A phenylalanine on one helix of leukemia inhibitory factor marks the site considered here, a largely hydrophobic patch that also takes in a second phenylalanine, a valine and two adjacent prolines. The binder is a helical minibinder of 68 residues. All structures, and all gains, losses and ties in binding, are computational estimates rather than measurements.

Target sequence: MCHDVRPCKHHVFDQVRCLVSRLNMSASGLFETYLQSQGPPFTEKNLDVFCEPDHAFPPFVSRASEKKEIVINLYKIFVFFNASLDNITKDQEILHSDKEDLLRRLRNTTNNTGGLLANLTCLLCSEYKVDHVDVTYGNSSSTNNFEKKRQGCQILRKYKNVISHAAQALGHCHHKQT

Starting binder: SKEMILQRLLKLFRAGASPAKQQRVLDRFMEQTKNDPDMQRFLRLLKKLVARNAPPEVKIAAVRMFMQ

Modelled complex:
């Protein structure tokens, strides 16, 4: 976790807040575009059947009283999202190579999630002196195209929910103008 | 075989069999495919659709996508 961590950028917690806000602003559009791109049976009516997780995702506890605990909780779930979004993007590049808007949205979200995870890691290692956080899941991917589409639906639905709660927990992004 | 099961499911849903018959056929196929985790998950999803009275076209679309 902390082996090659660079020094934190200036105002790194505010950068986390603003990245989460940006991700939250785009999460619904990504999910809607994803469903449209897969087609039936992946529709709004059927989400509770097809996009319900088979296994527990890492929990996200949004009611933390301290910044350190909030950052730990975000780190745990965003390690999962970073790996999962990379796999979803790779799968969708193969399944839907002609869906330029979908692939752009996935790549943008994946890149911003990577940046967010880097800032969270910096906070833990350099500011809070946390050397290790237990993460209990892998990046398994299915060989079955139906399951790849379903996993993407499950994860992007969870992602939309978690990023909304994270934005509420961290508060508004404040831009300093000069 | 997987292909044979999936083709029989298409026929079952196109024919408009009763929900009870659909559940019995799905249960039988679940017994036949205990060694196939992908098929087990998929058949459980179809059982949920049947229990919710999903239109045949939703169940057919699911089977067709799984066959791809």
């Amino acid at each position: 976790m902390c082996h090659d961590v660079r020094p934190c950028k200036h105002h790194v917690f505010d950068q986390v807040r603003c990245l989460v806000s940006r991700l939250n602003m785009s999460a619904s559009g990504l999910f809607e575009t994803y469903l449209q791109s897969q087609g039936p049976p992946f529709t709004e009516k059927n989400l509770d059947v097809f996009c319900e997780p088979d296994h527990a995702f890492p929990p996200f506890v949004s009611r933390a009283s301290e910044k350190k605990e909030i950052v730990i909780n975000l780190y745990k779930i965003f390690v999962f999202f970073n790996a999962s979004l990379d796999n979803i993007t790779k799968d969708q590049e193969i399944l839907h190579s002609d869906k330029e808007d979908l692939l752009r949205r996935l790549r943008n979200t994946t890149n911003n999630t990577g940046g967010l995870l880097a800032n969270l890691t910096c906070l833990l290692c350099s500011e809070y002196k946390v050397d290790h956080v237990d993460v209990t899941y892998g990046n398994s991917s299915s060989t079955n195209n139906f399951e790849k589409k379903r996993q993407g639906c499950q994860i992007l639905r969870k992602y939309k929910n978690v990023i909304s709660h994270a934005a509420q927990a961290l508060g508004h992004c404040h831009h300093k103008q000069t | 075989s997987k292909e044979m099961i999936l083709q029989r499911l298409l026929k079952l849903f196109r024919a408009g069999a009763s929900p009870a018959k659909q559940q019995r056929v799905l249960d039988r196929f679940m017994e036949q495919t205990k060694n196939d985790p992908d098929m087990q998950r998929f058949l459980r999803l179809l059982k949920k659709l049947v229990a919710r009275n999903a239109p045949p076209e939703v169940k057919i679309a699911a089977v067709r996508m799984f066959m791809q």

The starting binder docks through its third and fourth helices. On helix 3, L45 lies against target V49, F50 and F146, while K48, L49 and R52 gather around V49 and F42 meets F146. Binder R41 forms a salt bridge with target E147 but sits near the like charge of R150. On helix 4, V58, A61 and A62 cover target N46, P40, P41 and F50, M65 reaches P41, F42, F146 and K149, and F66 rests on F146. Every mutation is in the binder, and each mutant is built on and compared with the running best, initially this design.

The K48→E + L49→M + R52→A mutant is predicted to bind the target worse. Methionine keeps the leucine's contacts with target V49 and F50, but positions 48 and 52 both let go of V49. The long aliphatic stems of lysine and arginine can shield a valine, and losing that cover plausibly contributes.

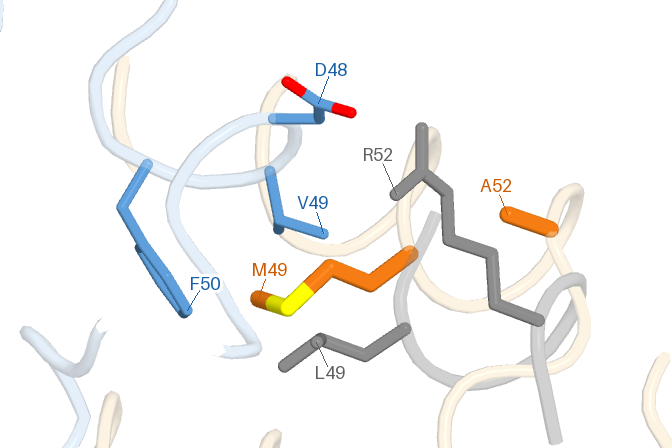
L49→M and R52→A near target D48, V49 and F50, with old side chains in gray, new ones in orange and target residues in blue. These views use one predicted model apiece and draw its polar contacts as dashes; the description keeps to bonds found in a majority of the models.

For A62→Y + M65→W, predicted binding goes down sharply. No reliable docking emerges, so the new contacts are unknown. Both original residues face target P41, and two large aromatic rings may not fit where an alanine and a flexible methionine sit.

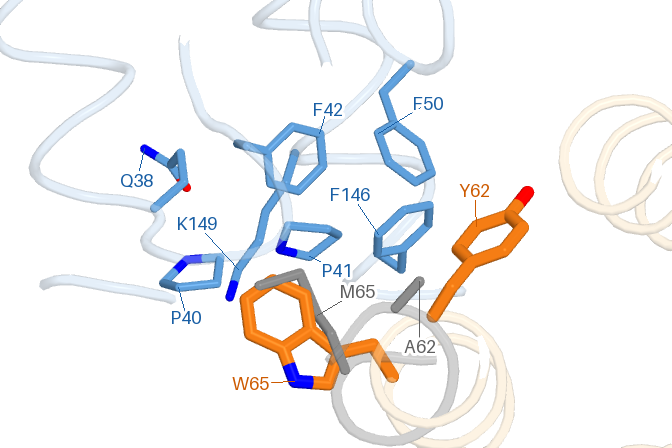
A62→Y and M65→W, with target P40, P41, F42, F50, F146 and K149.

Predicted affinity for R41→V + F42→R + L45→F is severely compromised. This complex also lacks a trustworthy arrangement. The mutations remove the bridge to target E147, put a charge where a ring meets F146 and enlarge the central leucine, and their effects cannot be separated.

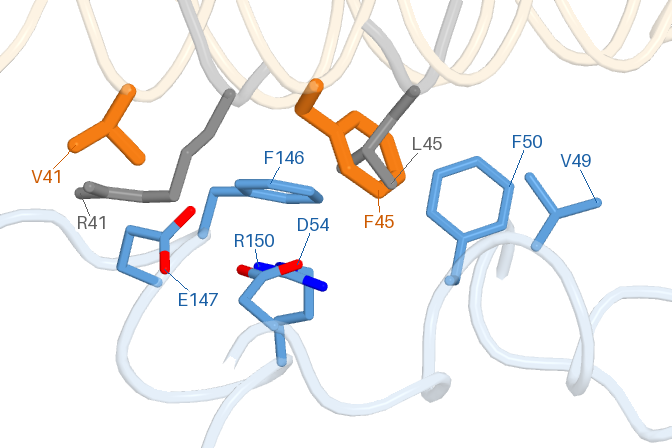
R41→V and L45→F, with target V49, F50, F146, E147 and R150.

The F42→L + L45→I + L49→H mutant is expected to show weaker binding than the running best. L42 still meets target F146, H49 still meets V49 and F50, and position 45 trades V49 for R150. With so much retained, the contacts explain little, although a polar histidine may suit this hydrophobic surface poorly.

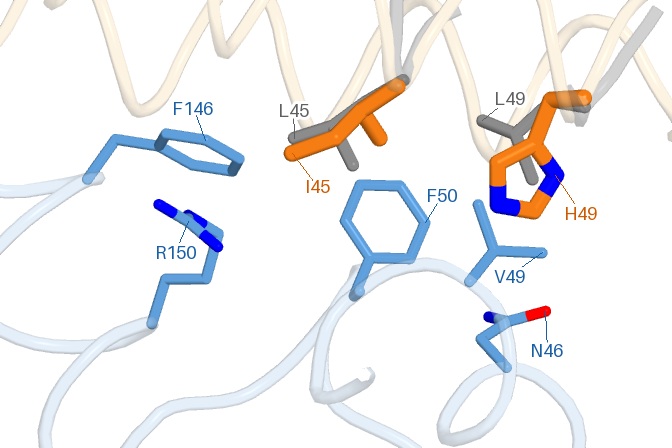
L45→I and L49→H, with target V49, F50, F146 and R150.

If F42→V + A61→S is introduced, the computed verdict for binding is impairment. Valine still touches target F146 but offers less surface than a phenyl ring. Serine keeps target P40 and loses P41, whose ring offers its hydroxyl no partner. Either change could account for the decline.

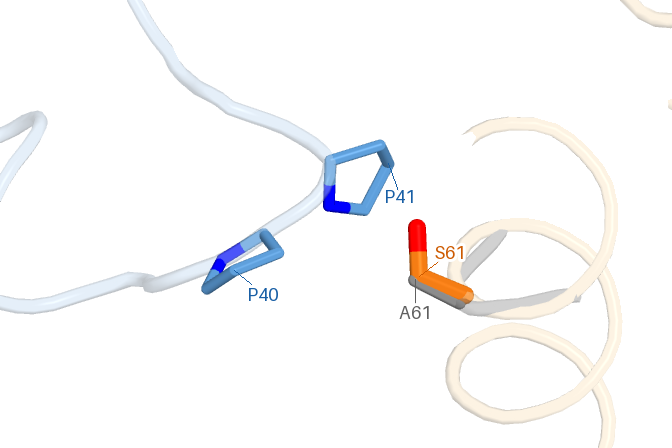
A61→S beside target P40 and P41.

The prediction for K48→R + L49→Y + F66→Y is a large loss in affinity. R48 leaves target V49 for a salt bridge with D54, which also brings it near R150. Y49 retains V49 and F50, Y66 moves from F146 to N144, and binder L45 loses both V49 and F50. The new ion pair seems a poor exchange for that central packing.

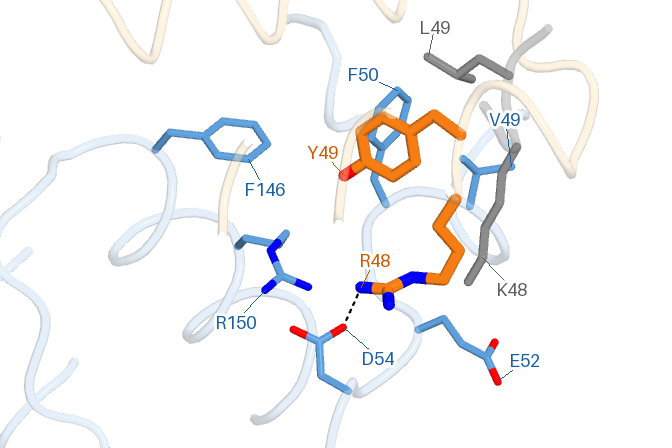
K48→R and L49→Y, with target V49, F50, D54, F146 and R150.

The L45→P + V58→L + A62→V mutant is predicted to bind far worse. Position 45 loses target F146, position 58 shifts from N46 and F50 to P41, and V62 adds F146. Proline cannot donate a backbone hydrogen bond and probably strains helix 3, though it is not tested alone.

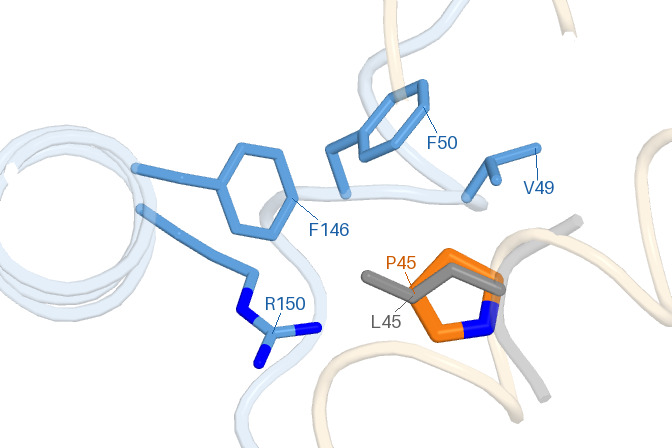
L45→P facing target V49, F50, F146 and R150.

For L45→F + L49→R, modelled binding falls steeply. F45 keeps the leucine's partners and adds target R150. R49 gives up F50 while hydrogen bonding to the backbone of V49 and pairing with E52. Binder R52 and A61 lose V49 and P40, respectively, suggesting that the larger side chains disturb the fit around them.

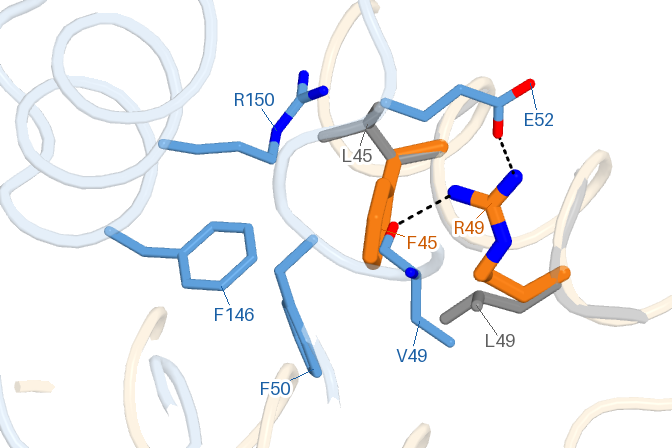
L45→F and L49→R, with target V49, F50, E52, F146 and R150 and the old binder laid onto the new pose.

Computed affinity for R41→A + L45→Y is heavily compromised. A41 only grazes target E147, so the salt bridge is gone. Y45 reaches the same residues as leucine, but binder A62 loses F50. The bulkier ring may hold the helices slightly off the surface.

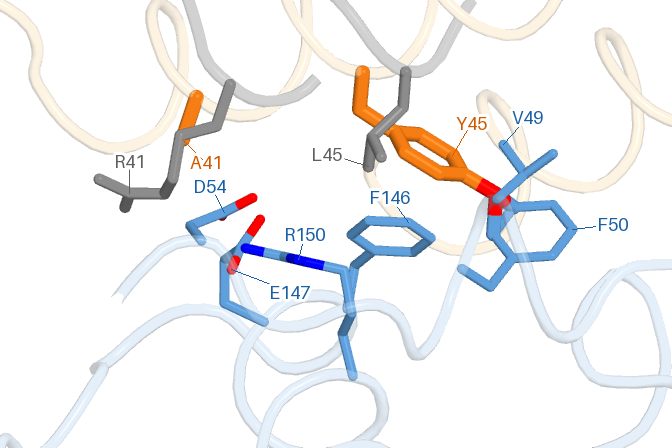
R41→A and L45→Y, with target V49, F50, F146, E147 and R150.

The R41→I + A54→L + V58→T mutant is expected to show stronger binding than the running best. I41 rests against target E147, giving up both the salt bridge and the repulsion from R150. Loop position 54, previously without a steady partner, now reaches V49, while T58 keeps F50 and releases N46. Binder L45 loses V49, and binder D38 gains hydrogen bonds to target T143 and N144. These new contacts may all help, but no single mutation can be credited. All three are carried forward in the new running best.

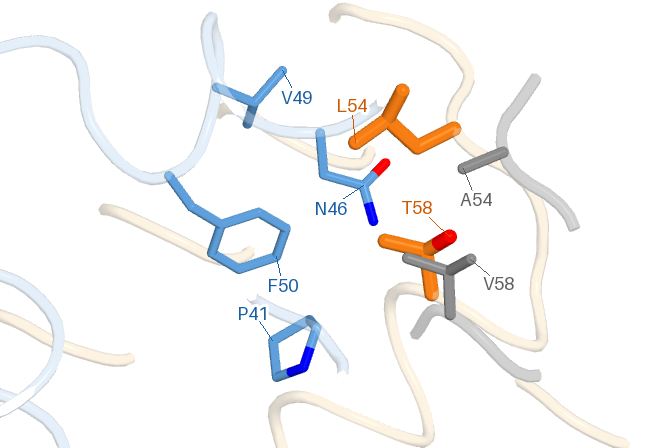
A54→L and V58→T, with target P41, N46, V49 and F50.

With R14→E + Q23→N + L45→V, the predicted verdict is impaired binding. Positions 14 and 23, on the first two helices, have no steady target contact before or after. V45 keeps target F50 and F146 and adds R150, while binder D38 loses N144. The shorter, β-branched valine is the likeliest cause, though indirect effects of the other mutations remain possible.

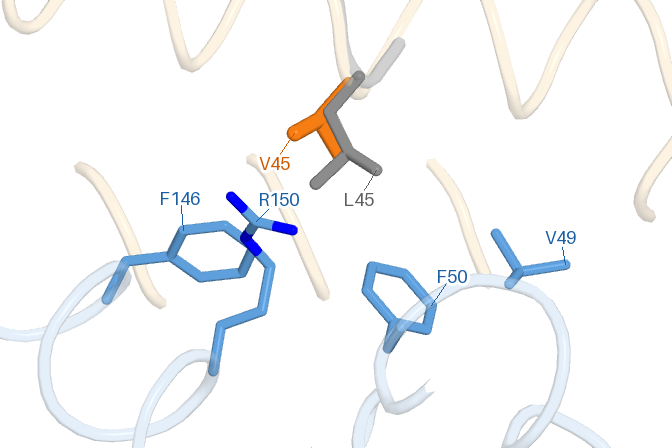
L45→V facing target V49, F50, F146 and R150.

The estimate for L45→H + L54→F + A61→Y is a large drop in affinity. H45 exchanges target F146 for R150, F54 stays on V49, and Y61 keeps P41 but loses P40. Binder L49 also loses F50, and M65 loses target F42. A polar ring at the center and added bulk at the edges appear to loosen both helices.

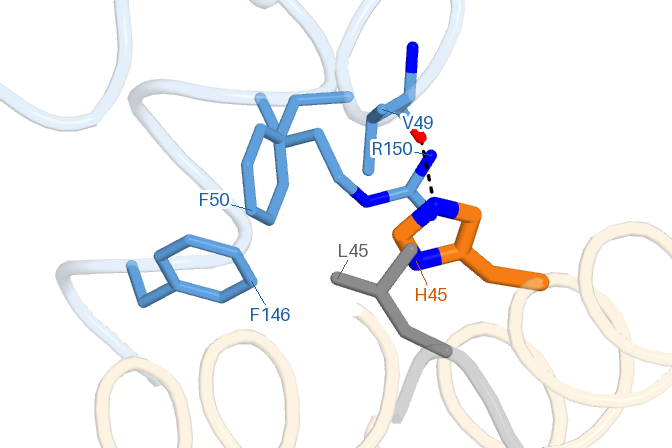
L45→H facing target V49, F50, F146 and R150.

The R14→E + L49→A mutant is predicted to bind the target better. E14 remains away from the interface, and A49 only brushes target V49 and F50. Its neighbors gain, however, as binder L45 and K48 settle onto V49 and L54 reaches F50, while A61 loses P41 and D38 its bond to T143. Trimming position 49 plausibly lets these neighbors approach more closely, although a contribution from E14 is not excluded. Both mutations join the running best.

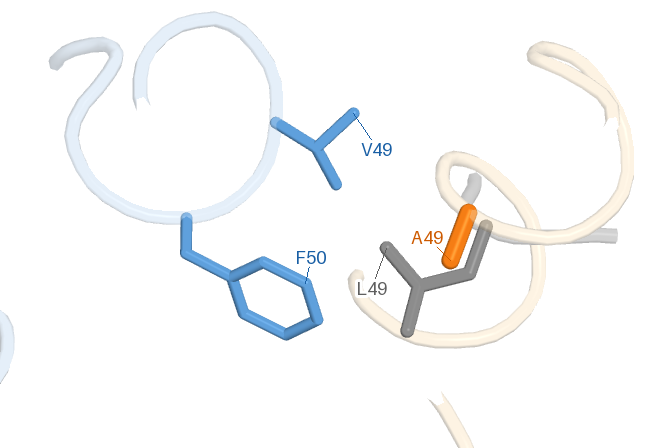
L49→A beside target V49 and F50.

For A62→M + M65→I, predicted binding goes down. M62 adds target F146, but I65 loses P41 and F42, lying instead on N145, F146 and K149. Binder L45 is dislodged from V49, F50 and F146. Methionine at 62 may compete with it for space, while isoleucine seems too short to span the site as M65 does.

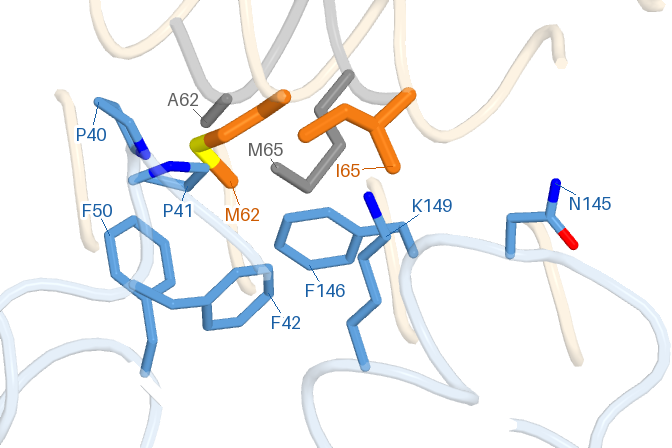
A62→M and M65→I, with target P41, F42, F50, N145, F146 and K149.

Modelled affinity for A49→M + A62→L is strongly compromised. M49 contacts target F50 and L62 adds F146, but binder L54 loses F50 and binder F42 loses F146. Each enlarged side chain appears to take over a surface that a neighbor already covers.

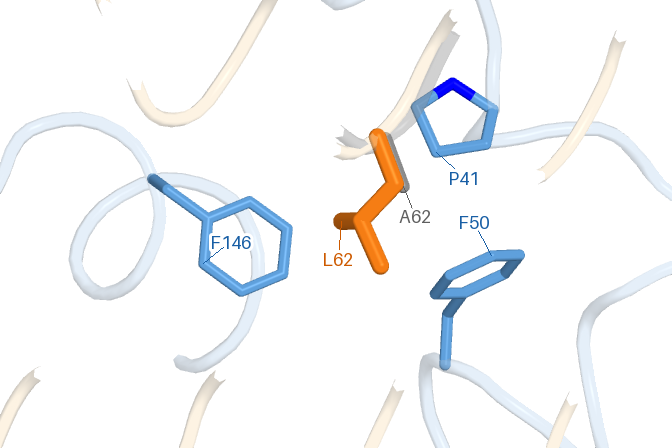
A62→L beside target P41, F50 and F146.

The L54→N + Q68→N mutant is expected to show binding on par with the running best. N54 only skims target N46, V49 and F50, and the terminal residue loses its faint contact with K149. Binder A49 closes onto F50, perhaps compensating. Leucine at 54 thus looks dispensable in this background, and the running best is unchanged.

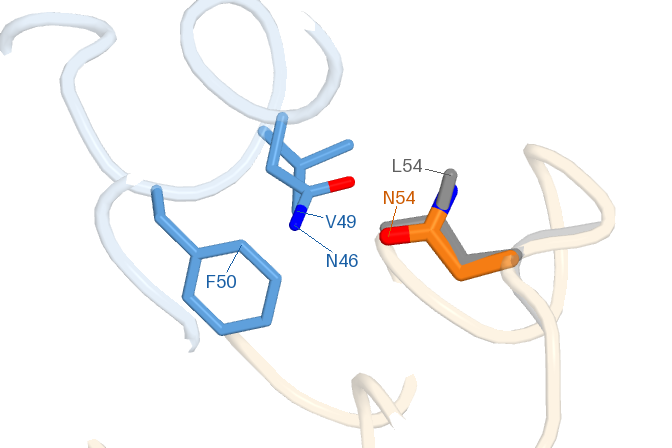
L54→N near target N46, V49 and F50.

If I41→Y + L45→Y + A62→R is introduced, the computed verdict is severe impairment. No dependable binding mode is found. In the running best, I41 lies lightly against target E147 and R150, and L45 and A62 share F50. Two tyrosines and an arginine probably overfill this space, with the arginine also bringing charge into a nonpolar region.

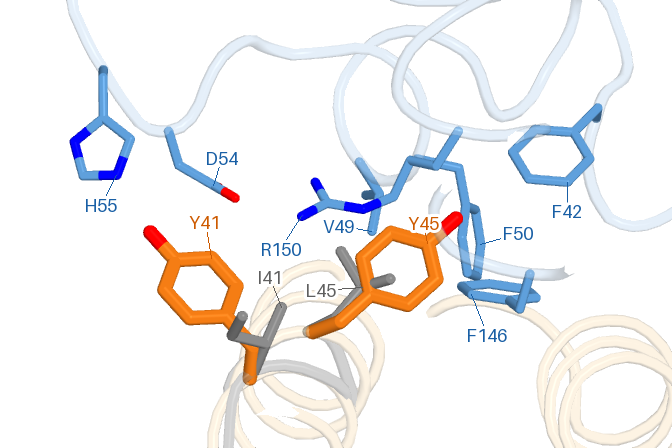
I41→Y and L45→Y, with target V49, F50, D54, F146 and R150 and the variant laid onto the earlier design's pose.

The best design overall carries R14→E + R41→I + L49→A + A54→L + V58→T. It is predicted to bind better than the starting design, through a confidently modelled interface.

Final binder: SKEMILQRLLKLFEAGASPAKQQRVLDRFMEQTKNDPDMQIFLRLLKKAVARNLPPETKIAAVRMFMQ

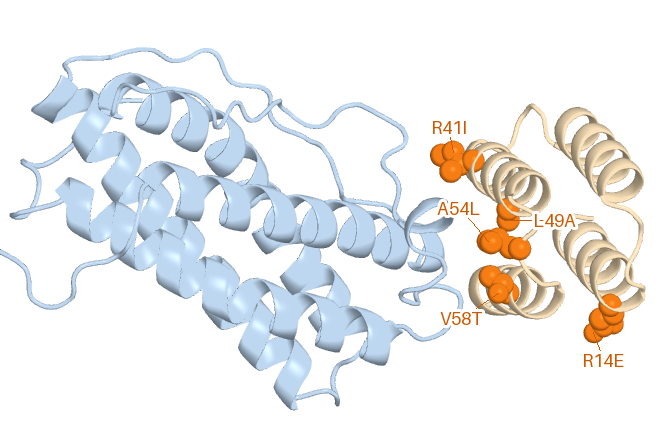
The whole final complex, with the target in pale blue, the binder in pale orange and side chains that differ from the start as orange spheres.

The predictions favor close hydrophobic coverage of target V49, F50, F146 and the P40–P41 pair. Binder L45 is central, and every mutant replacing it fares worse, whether with a smaller, branched, aromatic or polar residue, although it is never changed alone. The same pattern and caveat support phenylalanine at 42 and 66 against F146, a long, flexible methionine at 65, and alanine at 61 and 62.

Around that core, the predictions favor alanine at 49, the long stems of K48 and R52 over target V49, and T58 on F50, with D38 beside N144. Position 54 accepts leucine or asparagine, and the improved designs carry isoleucine at 41 and manage without the salt bridge to E147. The changes to avoid are added bulk at 45, 49, 61 or 62, proline within helix 3, and new charged or polar contacts that come at the expense of packing on the target's phenylalanines.